Designing a minibinder against the POTRA domain of FtsQ

The POTRA domain of the cell division protein FtsQ, from Xanthomonas campestris pv. campestris, poses a mixed chemical problem. The site combines aromatic and aliphatic side chains, a strand edge with backbone groups available for hydrogen bonding, and several arginines and lysines. A binder has to cover the nonpolar surface while accommodating the polar and charged groups beside it.

Target sequence: WPLARLRVSGDFKRVPAEELRAVVLPYARSGFFAVKLQDAQDAIARLPWVESAQVRKRWPDVLEVHVVEH

The starting minibinder has 94 residues, with three helices and a short strand: MDPEIAELIAFLERIRARVRRHPEDARRLLRRLKRQLRKHAPHIARLRARKGPPPGPNEIVLELAPAPDDADDNADPDTILENIDDLIAQLEAL

Structure prediction before any mutation:
Amino acid sequence: WPLARLRVSGDFKRVPAEELRAVVLPYARSGFFAVKLQDAQDAIARLPWVESAQVRKRWPDVLEVHVVEH
Amino acid sequence: MDPEIAELIAFLERIRARVRRHPEDARRLLRRLKRQLRKHAPHIARLRARKGPPPGPNEIVLELAPAPDDADDNADPDTILENIDDLIAQLEAL
């Protein structure tokens, strides 16, 4: 069951969205029923510009990420 | 609650119980679960569209490179159970 879309929300205007996508992609390729959301969240939170991140799924195929920048 | 959603939740609960008792069957049970979800996907999409999400300040949607449909078929039983619980919670919120 593929995750096809990444939905990013938060307060960021010059978002390195491609950086987020690159970090998330290996986790999302596991699929809806195999993805380890906490691991994806932790990987995003390690980015230098990220203060906090929340990762959720929205059925059928969306990975949702809420990001707070520094 | 929508009767089709309630029926789907009951089905998911039965699959979850079977995976807990028989984790060796998790791949087969997951495939059965996926077939049922494909049948209901258009109806759930309509329900979500009708209930409109709260407006976000800024949202960006990016495409992910498609993985094979079977990428999660060999997920470990505990990960499958966690993701079934998450899906039930999302359906209950509809």

Nothing here rests on measurement; all structures and effects are predicted. Each design is made by mutating the best binder so far, called the parent, and is compared with it.

Design 1. In the presence of I44W, P68Q and L87R, predicted binding to the target appears unaffected. In binder helix 2, Trp44 packs on target Trp59 as the isoleucine did, and loop residue 68 remains peripheral. In helix 3, Arg87 keeps the leucine's contact with target Trp59 and trades Phe33 for Phe32. The hydrocarbon stem of arginine may be an adequate substitute for leucine against these rings. The starting design remains the parent.

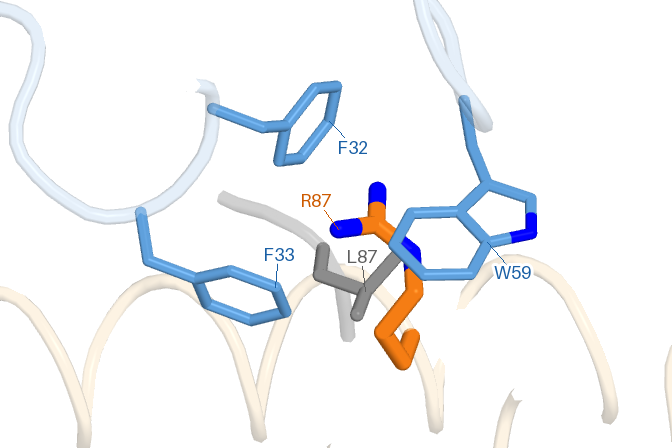
L87R beside target Phe32, Phe33 and Trp59, with the old side chain in gray, the new one in orange and target residues in blue. Throughout, dashed lines are the polar contacts of just the one model drawn; a bond that most other predictions lack is treated as absent in the text.

Design 2. For L30W, E59Q and L87Y, predicted affinity is severely compromised. In the parent, Leu30 of helix 2 and Leu87 of helix 3 both rest on target Phe33, while Glu59 in the binder strand forms a salt bridge with target Arg7. The variant cannot be placed on the target with confidence, so its contacts are unknown. Crowding of Phe33 by two larger rings and loss of the charge pair are both possible causes. The mutations are discarded.

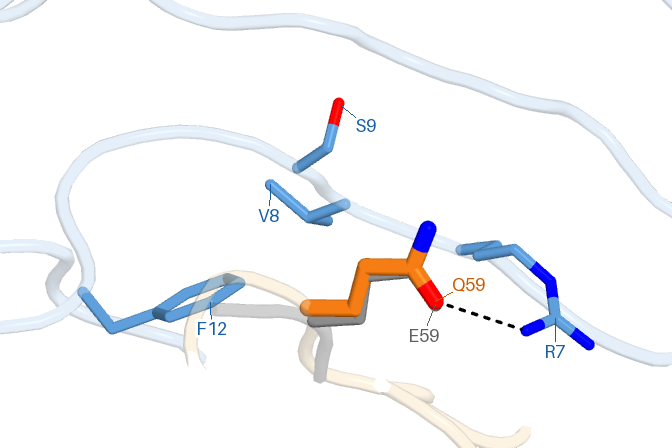
E59Q with target Arg7, Val8, Ser9 and Phe12.

Design 3. The variant carrying R38E, P53E, I60V and L87A is predicted to bind about as strongly as the parent. Glu38 in binder helix 2 still packs on target Trp1, and Glu53 in the following loop gains salt bridges to target Arg7 and Arg58. The smaller side chains give up some packing: Val60 loses target Val15 but keeps Phe12, and Ala87 loses target Phe33 but keeps Trp59. Gains and losses may cancel, and the parent is unchanged.

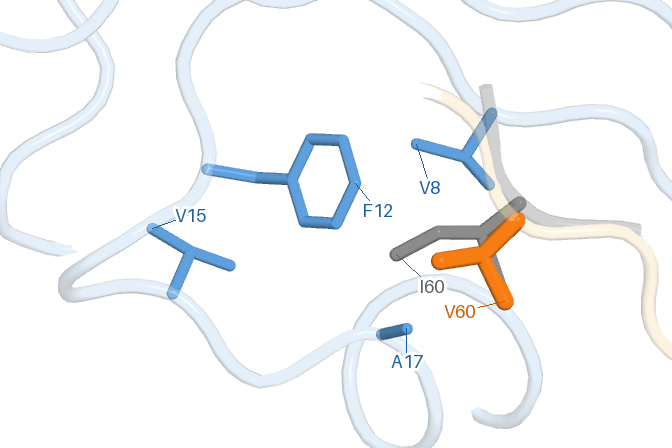
I60V with target Val8, Phe12, Val15 and Ala17.

Design 4. With K34F, L62F, N83Y and L87V, modelled binding is diminished. Binder Phe34 covers the same target residues as the lysine did, and Phe62 in the strand adds a contact with target Val8. In helix 3, Tyr83 packs more widely but loses the asparagine's hydrogen bonds to target Lys57 and the Phe33 backbone, while Val87 shifts from target Phe33 to Phe32. Nearby in the binder strand and loop, Glu63 loses its backbone bond to target Arg21 and Leu64 leaves target Leu25. The added bulk may disturb a close fit, and none of it is kept.

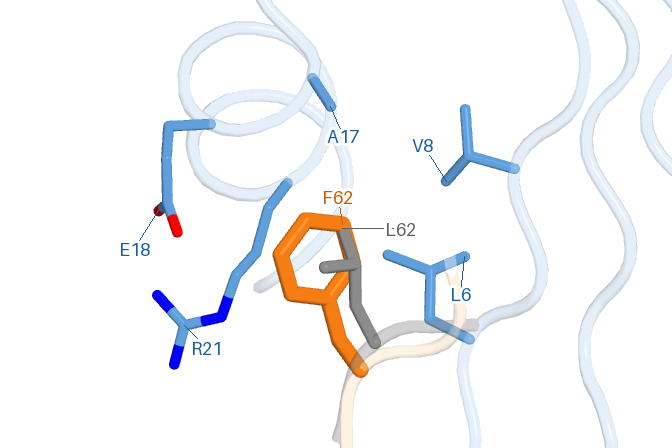
L62F with target Leu6, Val8, Ala17, Glu18 and Arg21.

Design 5. Predicted affinity for the T79E variant is improved. Thr79, in binder helix 3, packed on target Ala34 and hydrogen-bonded to target Lys36. Glutamate gives up that packing and forms a salt bridge with the lysine. Since this is the only mutation, the gain belongs to it, and the likely reason is that a carboxylate complements the lysine's positive charge better than a neutral hydroxyl does. This design becomes the parent.

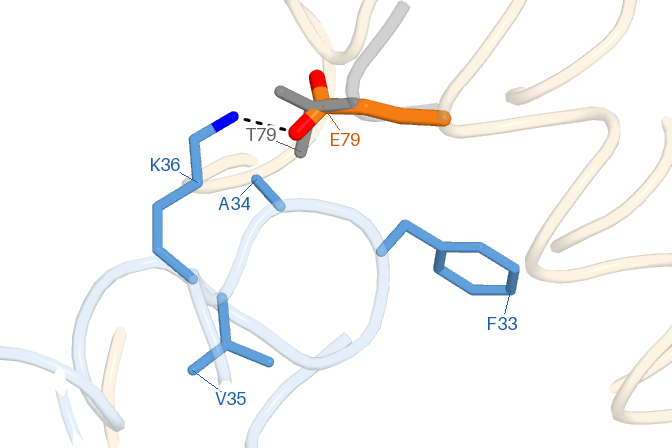
T79E with target Phe33, Ala34, Val35 and Lys36.

Design 6. Built from the new parent, the I15M, R48Q, A65P and E79N variant is predicted to be the weaker binder. Binder residue 15 stays out of the interface. Gln48 removes a positive charge from beside target Arg58, but also stops packing on it. Pro65 settles on target Leu25 as binder Leu64 loses that contact. Asn79 reduces the salt bridge with target Lys36 to a hydrogen bond, which fits a preference for an acid here, although the other mutations may contribute. The parent keeps Glu79.

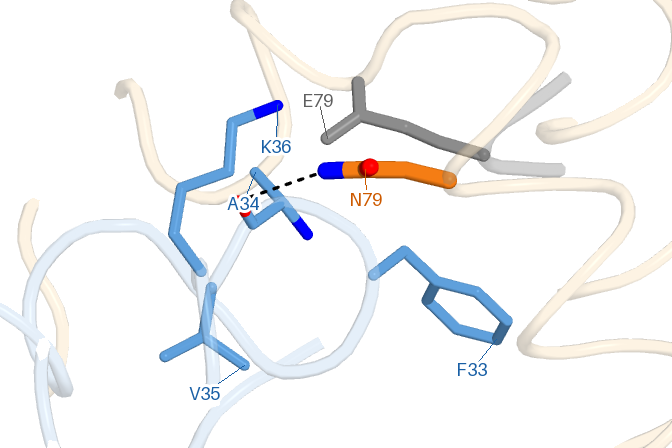
E79N with target Phe33, Ala34, Val35 and Lys36.

Design 7. In the presence of H40I, E59F, N83Q and Q90M, computed binding appears diminished. Ile40 makes no lasting target contact, and binder Phe59 lies against target Arg7 and Ser9. In helix 3, the longer Gln83 still bonds to target Lys57 but no longer to the Phe33 backbone. Met90 packs on target Trp59 and cannot replace the glutamine's hydrogen bonds to the backbone of Lys57 and Trp59. Losing these polar links is a plausible cause, and the design is dropped.

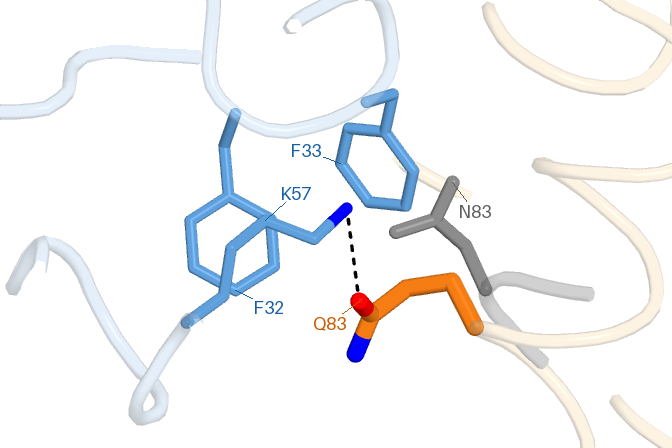
N83Q with target Phe32, Phe33 and Lys57.

Design 8. For N58F, A65K and D86S, predicted affinity falls sharply. All three binder positions were marginal to the interface in the parent. Phe58 now makes a backbone hydrogen bond with target Gly10, Lys65 packs on target Leu25, and Ser86 loses the aspartate's slight contact with target Lys57. Helix 2 also loses some packing on target Trp1, Phe33 and Pro60. The net charge becomes more positive, which may suit this basic site poorly, but the contacts do not explain so large a fall. The parent stands.

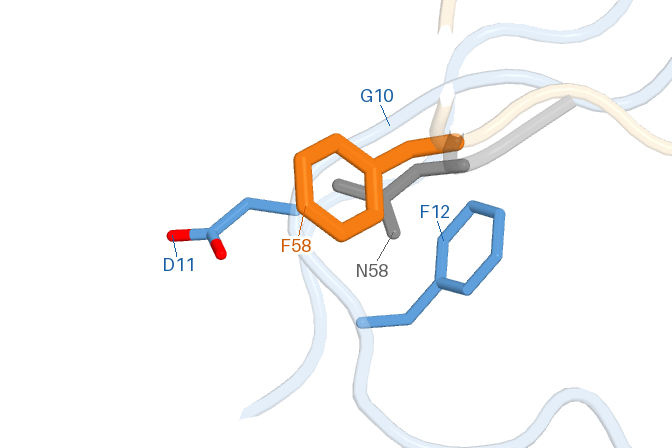
N58F with target Gly10, Asp11 and Phe12.

Design 9. The variant with L33F, K34E and L64V is predicted to be a much weaker binder than the parent. In helix 2, the binder's new Phe33 still packs on the target's Phe33, whereas Glu34 loses that ring and keeps only target Trp1. Just past the binder strand, Leu64 lay across target Leu3, Ala4, Arg5, Leu6 and Leu25. Val64 retains the backbone bond to Ala4 but packs on that residue alone. Thinner coverage of both nonpolar patches probably contributes, and the mutations are rejected.

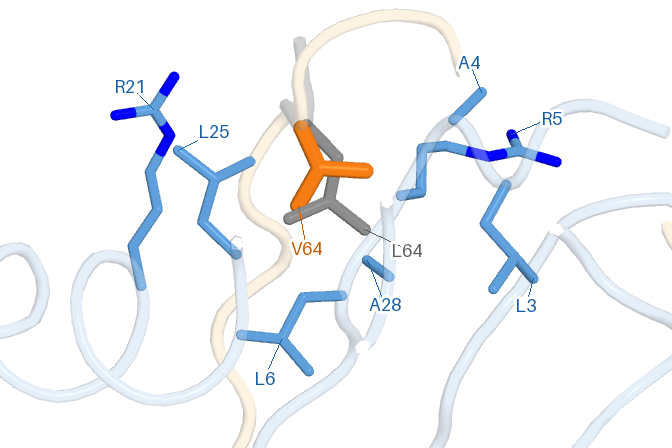
L64V with target Leu3, Ala4, Arg5, Leu6, Arg21, Leu25 and Ala28.

Design 10. With G52D, predicted binding is essentially unaffected. Gly52, in the binder loop before the strand, had no persistent target contact, and the aspartate forms a salt bridge with target Arg58. The charges are complementary, but the cost of desolvating them or of restricting a flexible loop may offset the benefit. The parent retains glycine.

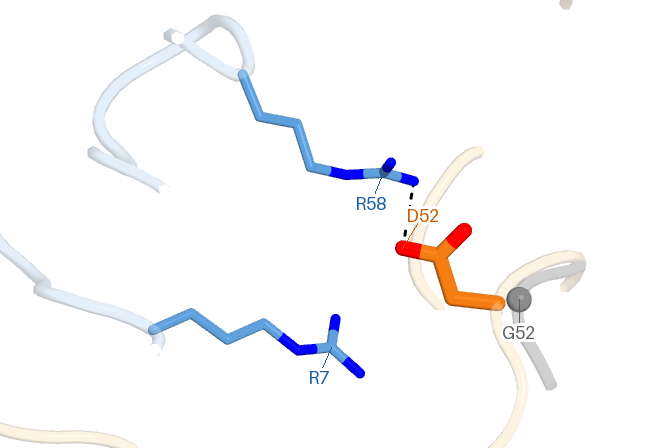
G52D with target Arg7 and Arg58.

Design 11. For L37M, L64F, A71G and Q90N, modelled affinity is heavily compromised. Met37 in binder helix 2 keeps target Trp1 and Trp59 but loses Phe33, and Gly71 stays at the margin. The shorter Asn90 bonds to the backbone of target Lys57 but no longer to that of Trp59. Phe64 reaches further than leucine, adding target Arg21, Val24 and Ala28. Wider contact therefore does not guarantee a better design, though the ring cannot be singled out as the cause. Nothing is carried forward.

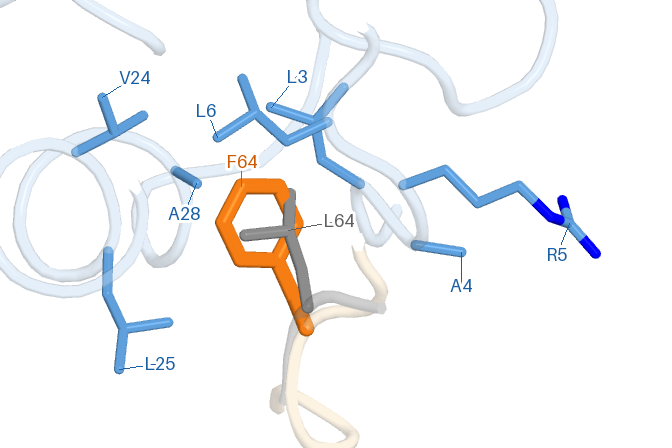
L64F with target Leu3, Ala4, Arg5, Leu6, Val24, Leu25 and Ala28.

Design 12. The R48W variant is expected to be neither stronger nor weaker than the parent. Arg48, in binder helix 2, sat close to the like-charged target Arg58. Tryptophan removes that pairing while preserving both the packing on Arg58 and a hydrogen bond to the backbone of target Trp59. The exchange looks chemically favorable, but the repulsion may have cost little to begin with. The parent is unchanged.

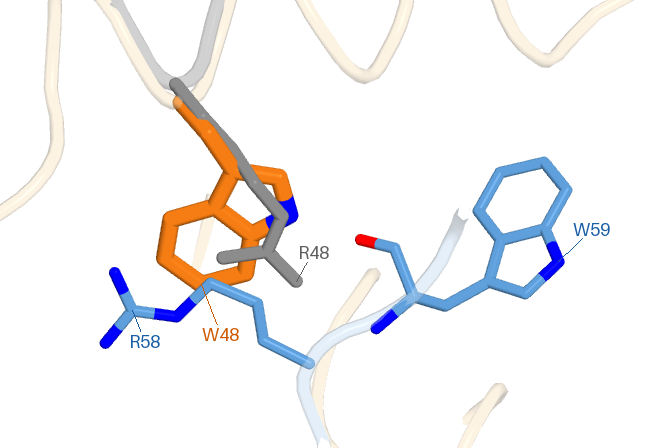
R48W with target Arg58 and Trp59.

Design 13. In the presence of D72W, predicted binding is diminished. Asp72, in the binder loop before helix 3, hydrogen-bonded to the backbone of target Trp1, Phe32 and Phe33 and fitted against Gly31 and Ala34. Tryptophan keeps only packing on target Phe33, and binder Leu30 and Leu33 lose their contacts with that ring. This position appears to need a compact hydrogen-bond acceptor, even among aromatic neighbors. Asp72 stays.

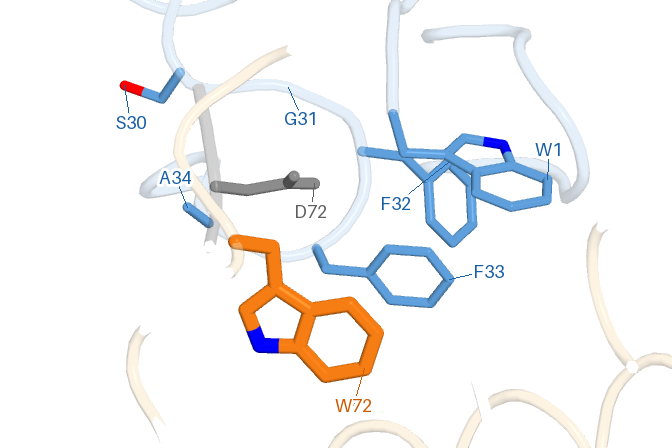
D72W with target Trp1, Ser30, Gly31, Phe32, Phe33 and Ala34.

Design 14. For G52D, I60V and L87M, computed affinity is improved. Binder Asp52 again pairs with target Arg58. Val60 keeps the backbone bond to target Val8 and the packing on Phe12, while releasing Val15. The flexible Met87 lies on target Phe33 and Trp59, without the Phe32 contact that leucine makes in this parent. G52D was neutral alone, so the gain presumably needs one or both of the other mutations, but the contacts do not show which. All three enter the new parent.

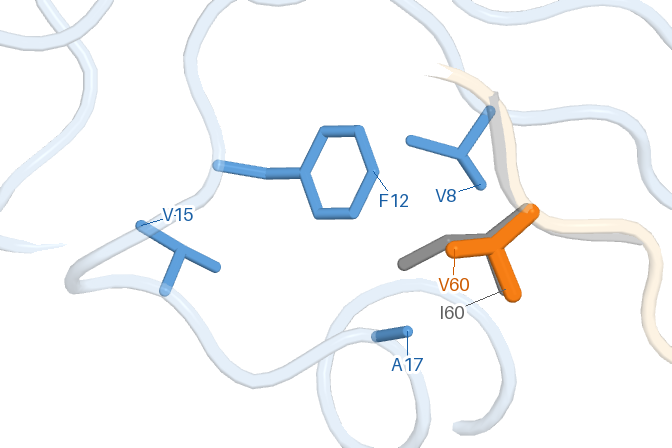
I60V with target Val8, Phe12, Val15 and Ala17.

Design 15. Made from this parent, the L64V variant is predicted to be the weaker binder. Val64 preserves the backbone bond to target Ala4 and packs on Ala4 and Arg5, but loses target Leu3, Leu6 and Leu25. The shorter, beta-branched side chain apparently cannot reach this leucine cluster. The mutation is thus unfavorable by itself and probably explains part of the loss in design 9. Leu64 is retained.

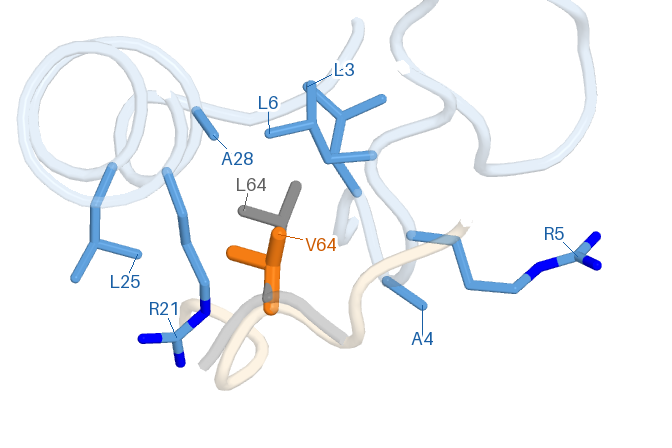
L64V with target Leu3, Ala4, Arg5, Leu6, Arg21, Leu25 and Ala28.

Design 16. With N58G, E59G, A65P and E82A, modelled binding appears diminished. At the start of the binder strand, Gly58 loses the backbone bond to target Gly10 and Gly59 loses the packing on target Ser9. Adjacent glycines may leave this segment too flexible to pair well. As in design 6, Pro65 takes over target Leu25 from binder Leu64, while residue 82 remains outside the interface. The design is set aside.

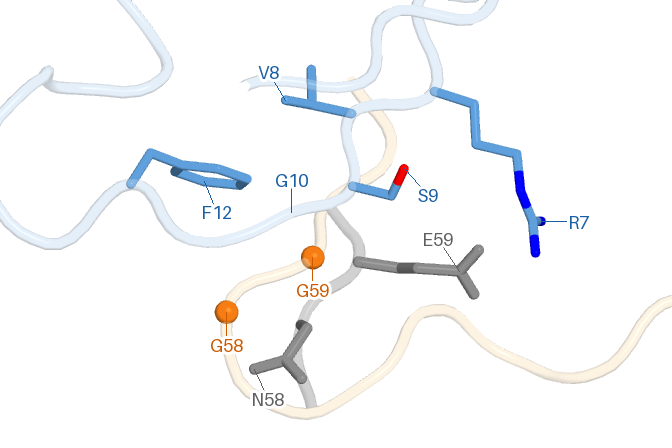
E59G and N58G with target Arg7, Val8, Ser9, Gly10 and Phe12.

Design 17. For I5V, L8T, R48W and E63P, predicted affinity is improved. In binder helix 1, Val5 stays clear of the target and Thr8 gives up the leucine's contact with target Trp59. Trp48 again packs on target Arg58 without a competing positive charge. Pro63 keeps the backbone hydrogen bond to target Arg21 and may stiffen the end of the strand. Binder Ala45 and Gln90 gain packing on target Pro60 and Arg58, respectively, while binder Leu37 loses target Phe33 and Leu62 loses packing on target Leu6. R48W was neutral alone in an earlier parent, so no single mutation can take the credit. All four are kept.

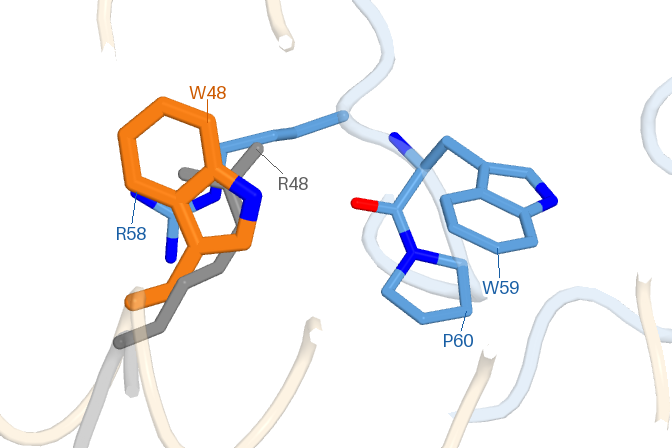
R48W with target Arg58, Trp59 and Pro60.

Design 17 is the best overall, with a confidently modelled interface and far better predicted binding than the start. It carries I5V, L8T, R48W, G52D, I60V, E63P, T79E and L87M.

Final sequence: MDPEVAETIAFLERIRARVRRHPEDARRLLRRLKRQLRKHAPHIARLWARKDPPPGPNEVVLPLAPAPDDADDNADPDEILENIDDMIAQLEAL

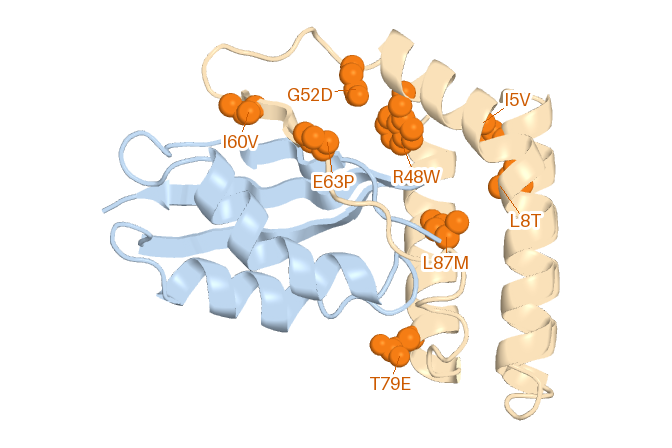
The whole final complex, with the target in pale blue, the binder in pale orange and side chains that differ from the start as orange spheres.

The predictions favor a binder that covers two nonpolar regions of this target. At the target's strand edge, binder residues 60, 62 and 64 pair through their backbones with Val8, Leu6 and Ala4, and leucine at 64 reaches the cluster of target Leu3, Leu6 and Leu25. At the aromatic patch of target Trp1, Phe32, Phe33 and Trp59, the final design uses aliphatic side chains at 30, 33, 37, 41 and 44, with methionine at the fairly tolerant position 87.

Around these regions, the predictions favor precise polar contacts: a compact acceptor such as aspartate at binder position 72, and glutamate at 79 facing target Lys36. Binder Asn83 and Gln90 also hydrogen-bond to the target backbone, and every design replacing them fares worse, though always with other mutations present. Binder Trp48 and Asp52 complement target Arg58, but neither helps alone. The clearest things to avoid are shortening Leu64 to valine and putting a bulky ring in place of Asp72. On weaker, combined evidence, the predictions also disfavor proline at 65, glycines at the start of the binder strand, and gaining nonpolar contact at the expense of hydrogen bonds.